# Nanobody variants against ribosomal protein uS15

The target is small ribosomal subunit protein uS15: MTTSSKEDLIKEFATKDGDTGSPEVQVALATHKILNLTLHLEQNPKDNHSRRGLLKVISKRRRIVNYLAEKDSDRYKDLIKKVNLSK

The starting nanobody (VHH) is: QVQLQESGGGLVQAGGSLRLSCTTSGRTSSIFAVSWFRQAPGEEREFVGAISGTGSFADYADSVKGRFTISRDNAKNTFYLQMNSLKTEDTAVYYCAARLDYGDASILDKYYWGQGTQVTVSS

The site spans two helical stretches of the target and its C-terminal tail. On the first stretch, binder F32 rests against target T31, I34 and L35, binder F57 against target H32 and L35, and binder R99 forms a salt bridge with target E42. On the second, binder L108 meets target L54 and L55, while binder D101 pairs with target R61. CDR1 reaches the tail at target N84.

Structures and effects on binding alike are computational predictions, and none is measured. Numbering runs sequentially along each chain, not by an antibody scheme, and residues belong to the binder unless labelled as the target's.

1. The binder bearing D101→T + A105→M is predicted to engage the target less tightly than the starting design does. Threonine cannot replace the salt bridge from D101 to target R61, and methionine adds bulk where A105 only grazes target L55 and I58. Either could matter, but the variant has no reliable pose to inspect, and the starting design stays.

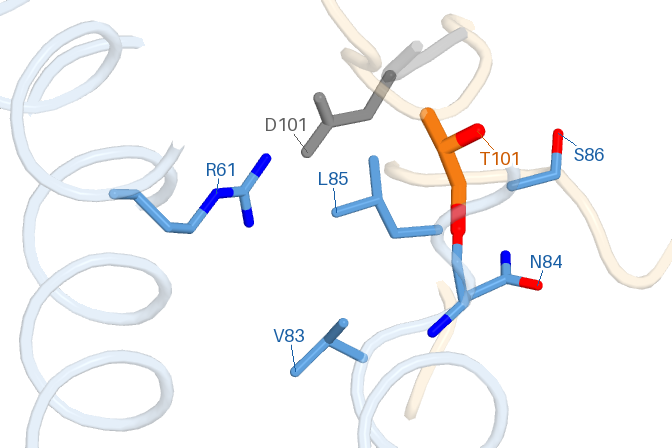
D101→T beside target R61 and L85, with the old side chain gray, the new one orange and target residues blue. Here and below, any dashes link polar atoms that lie close in one sampled model; the text follows the consensus of the predictions, so the two can differ.

2. Carrying F32→L + F57→K, the nanobody is predicted to be a stronger binder than the starting design. L32 keeps the hydrophobic contact with target L35 and adds target T38. K57 leaves the ring's partners, target T3, H32 and L35, to hydrogen-bond with target N36 and lie against target L39, a mixed surface suited to lysine's greasy stem and polar tip. Elsewhere, R27 finds the backbone of target S86. The credit cannot be divided, and both mutations are carried forward.

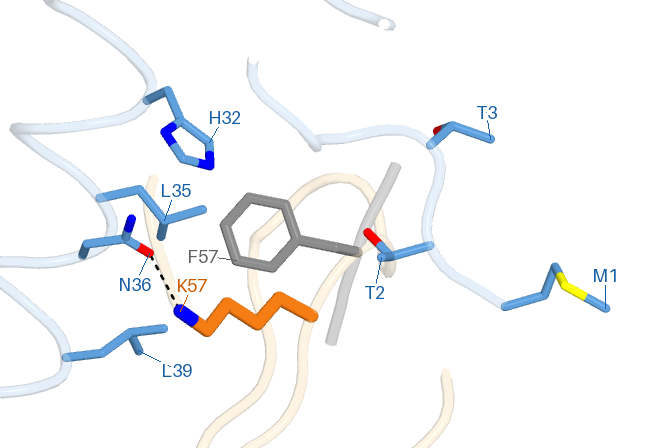
F57→K among target T3, H32, L35, N36 and L39.

3. If R99→F + G103→E are made, the binder is expected to bind far worse than the best design so far. Phenylalanine removes the charge that pairs with target E42, while glutamate replaces a glycine lying close to target I58, R61, R62 and L85. No dependable pose emerges, so blaming the lost salt bridge is only an inference.

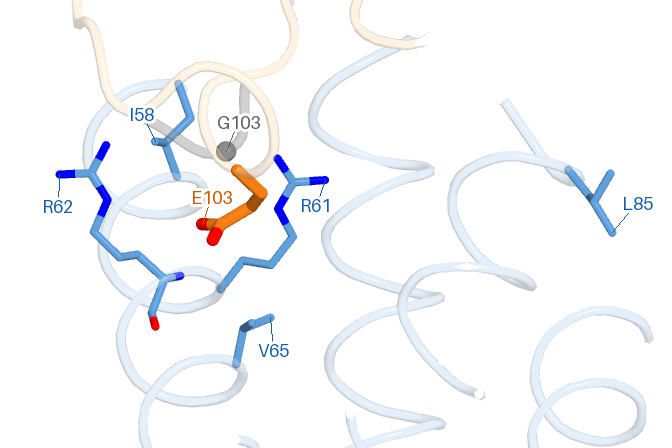
G103→E near target I58, R61, R62 and L85.

4. Introduce S35→Y + A105→M and what you get is a large decline in predicted binding. The small S35 hydrogen-bonds to target E42, and A105 sits at the edge of target L55 and I58. Both replacements are much larger, so crowding is conceivable, but the complex is too uncertain to show it.

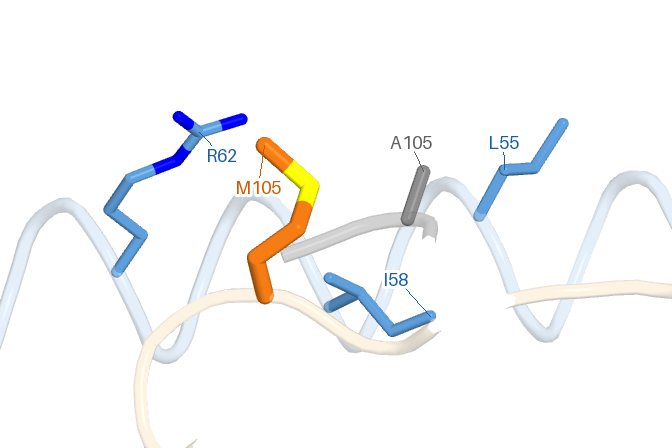
A105→M near target L55, I58 and R62, with the variant laid onto the earlier design's pose.

5. For S35→Y alone, the predicted outcome is a loss of affinity against the best design so far. Tyrosine leans on target E42 without serine's hydrogen bond, and L108 loses touch with target R51. A ring is probably a poor substitute for a well-placed hydroxyl beside a carboxylate. The milder loss suggests that A105→M adds to the damage in variant 4.

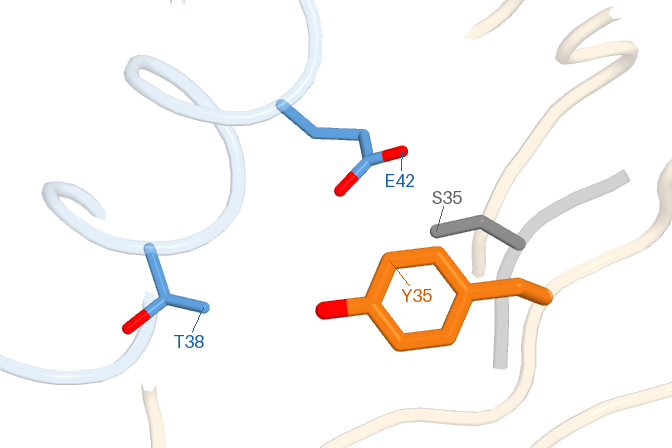
S35→Y beside target T38 and E42.

6. The variant R99→L + L108→V gives a predicted affinity loss. L99 only brushes target T38 and E42, with no salt bridge. The shorter V108 has no stable contact where leucine reaches target R51, L54 and L55. An ionic and a hydrophobic anchor go together, so their shares of the loss are unknown.

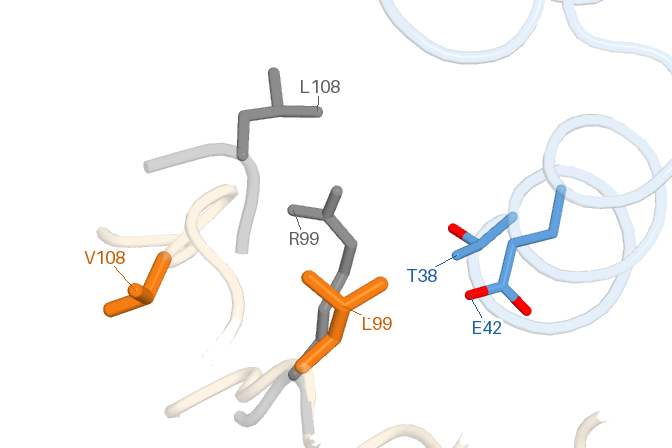
R99→L + L108→V with target T38 and E42, the old binder laid onto the new pose.

7. The binder bearing L32→D + D59→Q is predicted to engage the target far less tightly than the best design so far. L32 lies against target L35 and T38, whereas D59 hardly reaches target L39 and Q43. Desolvating a carboxylate against that largely nonpolar patch at position 32 seems the likelier cost, though there is no trustworthy pose to confirm it.

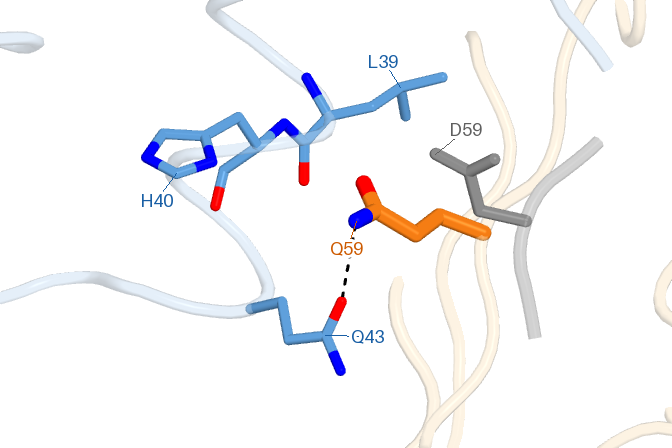
D59→Q near target L39, H40 and Q43.

8. Carrying L32→I + G103→E, the nanobody is predicted to bind about as well as the best design so far. I32 keeps target L35 and trades target T38 for I34. E103 hydrogen-bonds to target S86 and, through its backbone, to target R62, but R27 loses its own bond to target S86. Gains and losses may cancel, and neither mutation is kept. That E103 is tolerated here points toward R99→F as the trouble in variant 3.

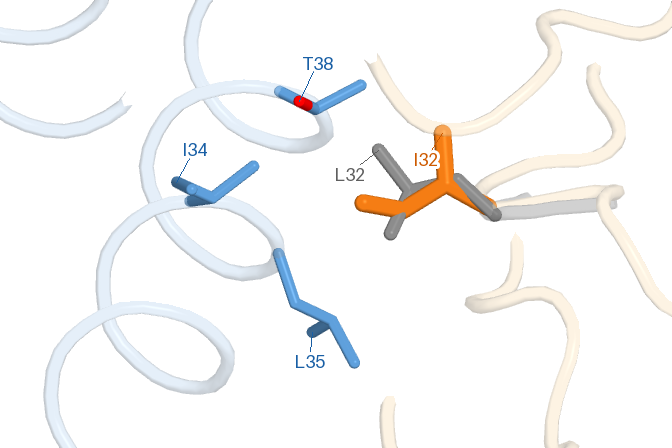
L32→I beside target I34, L35 and T38.

9. If Y111→R is made, the binder is expected to bind better. Tyrosine touches target E42 and hydrogen-bonds to it, and arginine turns that into a salt bridge, with no other contact changing. Target E42 already pairs with R99, and the extra positive charge plausibly compensates it better within the interface. R111 joins the best design so far.

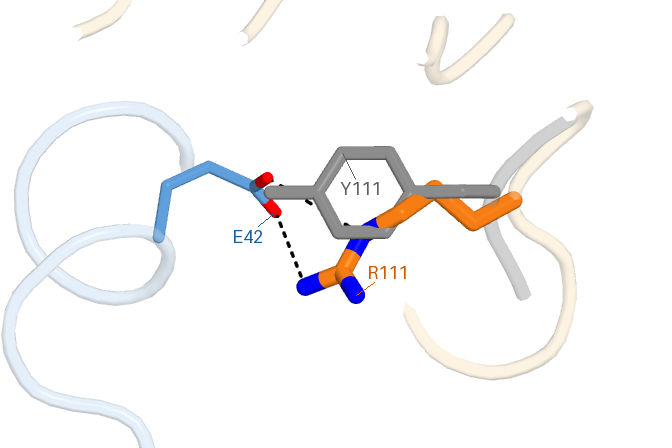
Y111→R beside target E42.

10. Introduce R99→Q and predicted binding declines. Glutamine is polar but shorter and neutral, and it merely skims target T38 and E42 where arginine makes a salt bridge to the glutamate. This single mutation suggests that R111 does not make R99 redundant, and R99 stays.

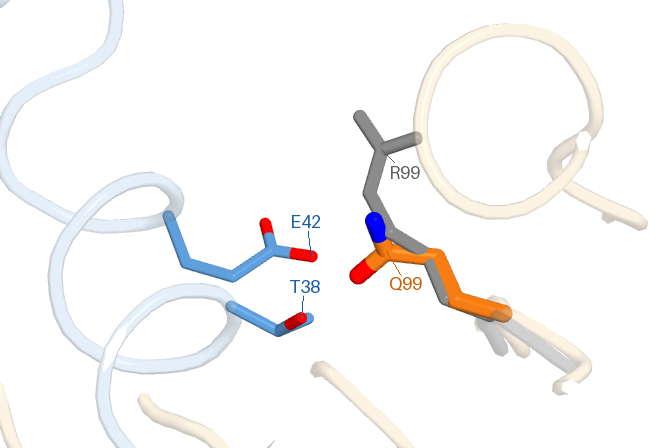
R99→Q beside target T38 and E42.

11. For A105→K + I107→T, the predicted outcome is a gain of affinity. The local contacts do not explain it: K105 is as peripheral as alanine, just grazing target L55, and T107 rests on target I58 as isoleucine does. The benefit may be indirect, since R27 now engages target L85 and S86, and S29 settles against target N84. Both mutations are carried forward. Position 105 evidently accepts a long side chain, so size alone cannot explain the methionine results.

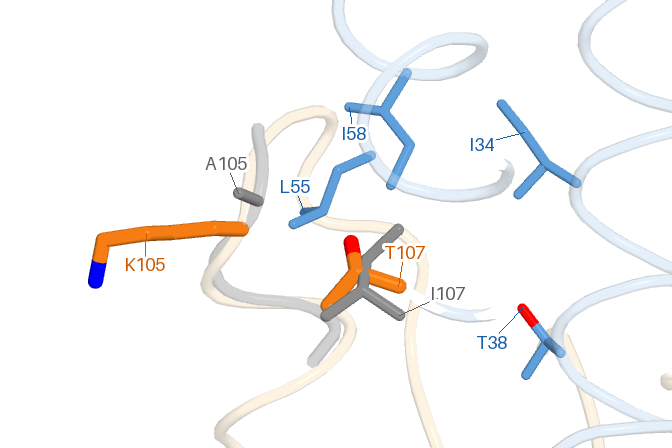
A105→K + I107→T with target I34, T38, L55 and I58.

12. The variant S52→N + G103→A gives a predicted affinity loss relative to the new best design. N52, like serine, remains marginal near target L39. A103 makes a backbone hydrogen bond to target R62, and D109 gains a salt bridge with target R51, but R27 and S30 lose backbone hydrogen bonds with target L85 and S86, respectively. The new contacts apparently fail to repay the looser hold on the tail.

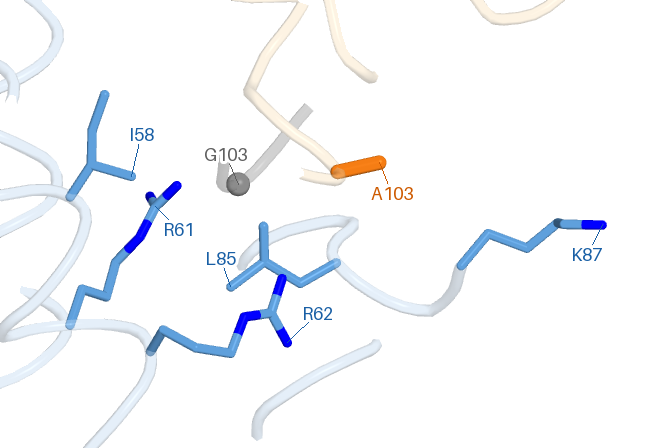
G103→A near target I58, R61, R62 and L85.

13. The binder bearing R27→H + K57→Y is predicted to engage the target far less tightly than the best design so far. R27 lies along target N84 and S86 and bonds to the backbone of target L85, whereas histidine makes no lasting contact. Y57 still meets target L39, as lysine does. That casts suspicion on position 27, but S35 also loses its bond to target E42, and neither mutation is isolated.

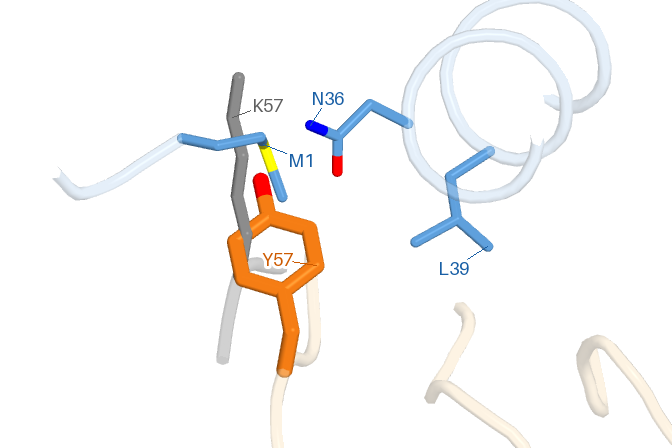
K57→Y near target M1, N36 and L39.

14. Carrying K57→V + G103→Y, the nanobody is predicted to be a weaker binder than the best design so far. V57 keeps target L39 and adds target T2 and T3, while Y103 spreads over target R62, S86 and K87. However, the pose shifts and R27 lets go of target L85 and S86. The added contacts seem to come at the expense of the existing fit.

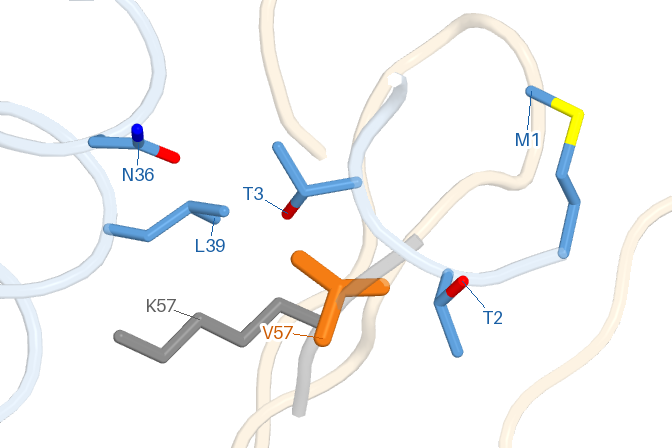
K57→V among target T2, T3, N36 and L39.

15. If L32→D + R111→Y are made, the binder is expected to bind far worse. Aspartate puts a charge where leucine covers target I34, L35 and T38, and tyrosine undoes the favorable salt bridge to target E42. The binder cannot be placed with confidence. Both variants containing D32 end this way, which suggests the patch disfavors an acid, although each carries another mutation.

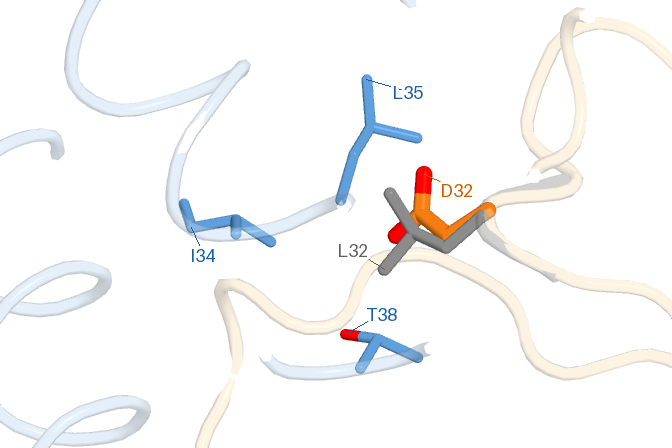
L32→D beside target I34, L35 and T38, with the variant laid onto the earlier design's pose.

16. Introduce S56→R + Y102→D and you get a decline in predicted binding. R56 exchanges serine's hydrogen bond to target S5 for contact with target T2. D102 finds no stable partner where the tyrosine ring lies on target S86 and K87. The binder moves, and although T54 picks up target K87, R27 and S29 lose tail contacts. Either mutation could drive the movement.

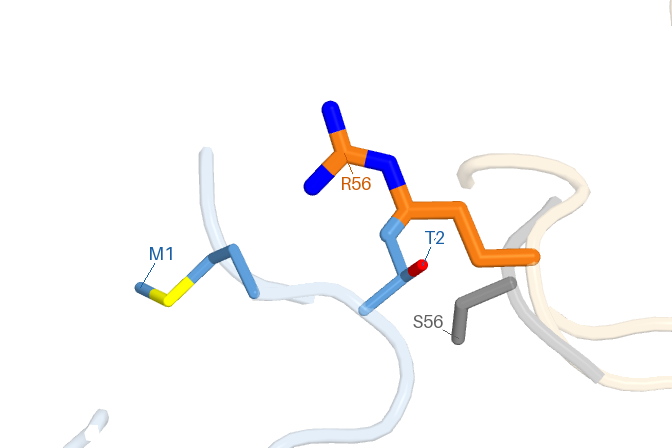
S56→R near target M1 and T2, with the old binder laid onto the new pose.

17. For S35→H + Y102→S, the predicted outcome is a large loss of affinity. Histidine preserves the hydrogen bond to target E42, but S102 gives up target S86 and K87 and scarcely reaches target R62. R27 and S30 also lose hydrogen bonds to the tail. The missing ring is the more visible defect, though a cost from histidine's bulk cannot be excluded.

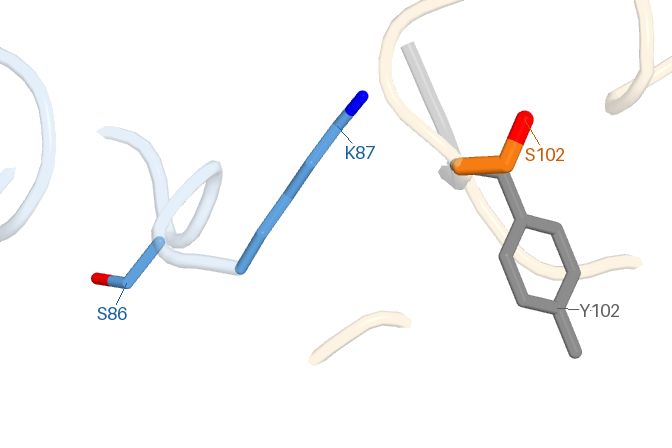
Y102→S beside target S86 and K87.

18. The variant S52→A + Y102→P gives a large predicted affinity loss. A52 gains contact with target L35, where serine only skirts target L39, while P102 abandons target S86 and K87 for target I58. The binder repositions, and R27 again loses target L85 and S86. Proline may constrain CDR3, but the simpler inference is that the ring matters, since every variant replacing it fares worse, albeit always with another mutation.

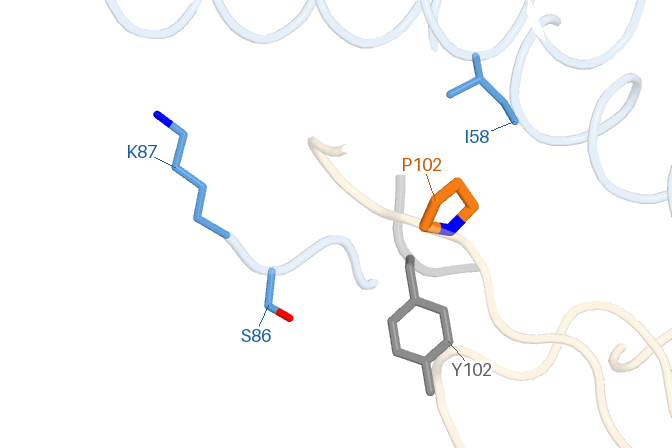
Y102→P near target I58, S86 and K87.

19. The binder bearing L108→R + R111→K is predicted to engage the target far less tightly than the best design so far. K111 retains the salt bridge to target E42. R108 keeps target L55 but loses target L54, the pose changes, and R27 and S29 shed tail contacts. A charge on this leucine patch is the likelier cause, although lysine may also be an imperfect substitute at 111.

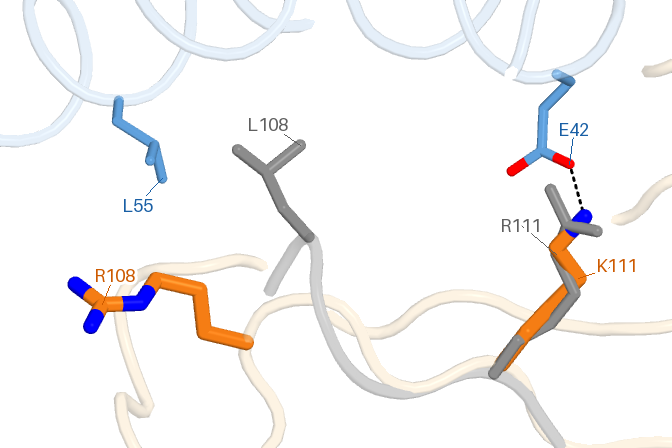
L108→R + R111→K with target E42 and L55, the old binder laid onto the new pose.

The best design overall is variant 11, which carries F32→L + F57→K + A105→K + I107→T + Y111→R. It is predicted to bind far better than the start, and its interface is modelled with confidence.

Its sequence is: QVQLQESGGGLVQAGGSLRLSCTTSGRTSSILAVSWFRQAPGEEREFVGAISGTGSKADYADSVKGRFTISRDNAKNTFYLQMNSLKTEDTAVYYCAARLDYGDKSTLDKRYWGQGTQVTVSS

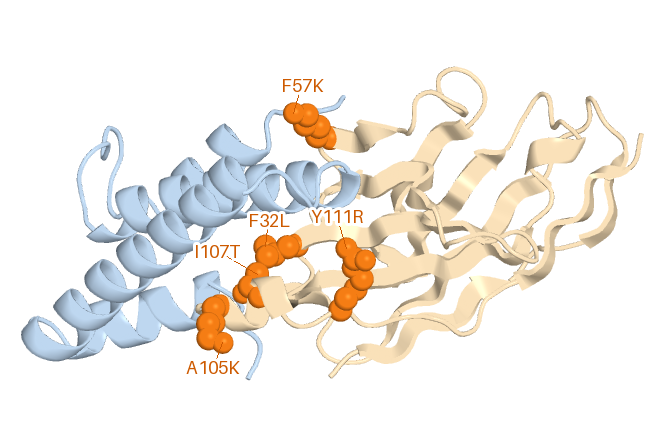
The whole final complex, with the target pale blue, the binder pale orange and the side chains that differ from the start as orange spheres.

What the predictions favor most clearly is positive charge and hydrogen bonding around target E42. Single mutations support arginine over glutamine at binder position 99, arginine over tyrosine at 111, and serine over tyrosine at 35.

The remaining preferences are inferred from paired mutations. The helical patches favor aliphatic side chains: leucine, or perhaps isoleucine, at 32 against target I34 and L35, and leucine at 108 against target L54 and L55. The tail favors the reach of R27 and the ring of Y102, with S29 and S30 alongside and D101 paired to nearby target R61. K57 on target L39, T107 on target I58 and the peripheral K105 all belong to the best design, but their individual value is unresolved.

The predictions argue against charges on the hydrophobic patches, neutral replacements for the salt-bridging residues, and smaller side chains at 27, 102 or 108. They also caution against adding contacts around 56 or 103 when CDR1 loses its hold on the tail in exchange. The favored binder engages target E42, both hydrophobic patches and the tail in the same pose.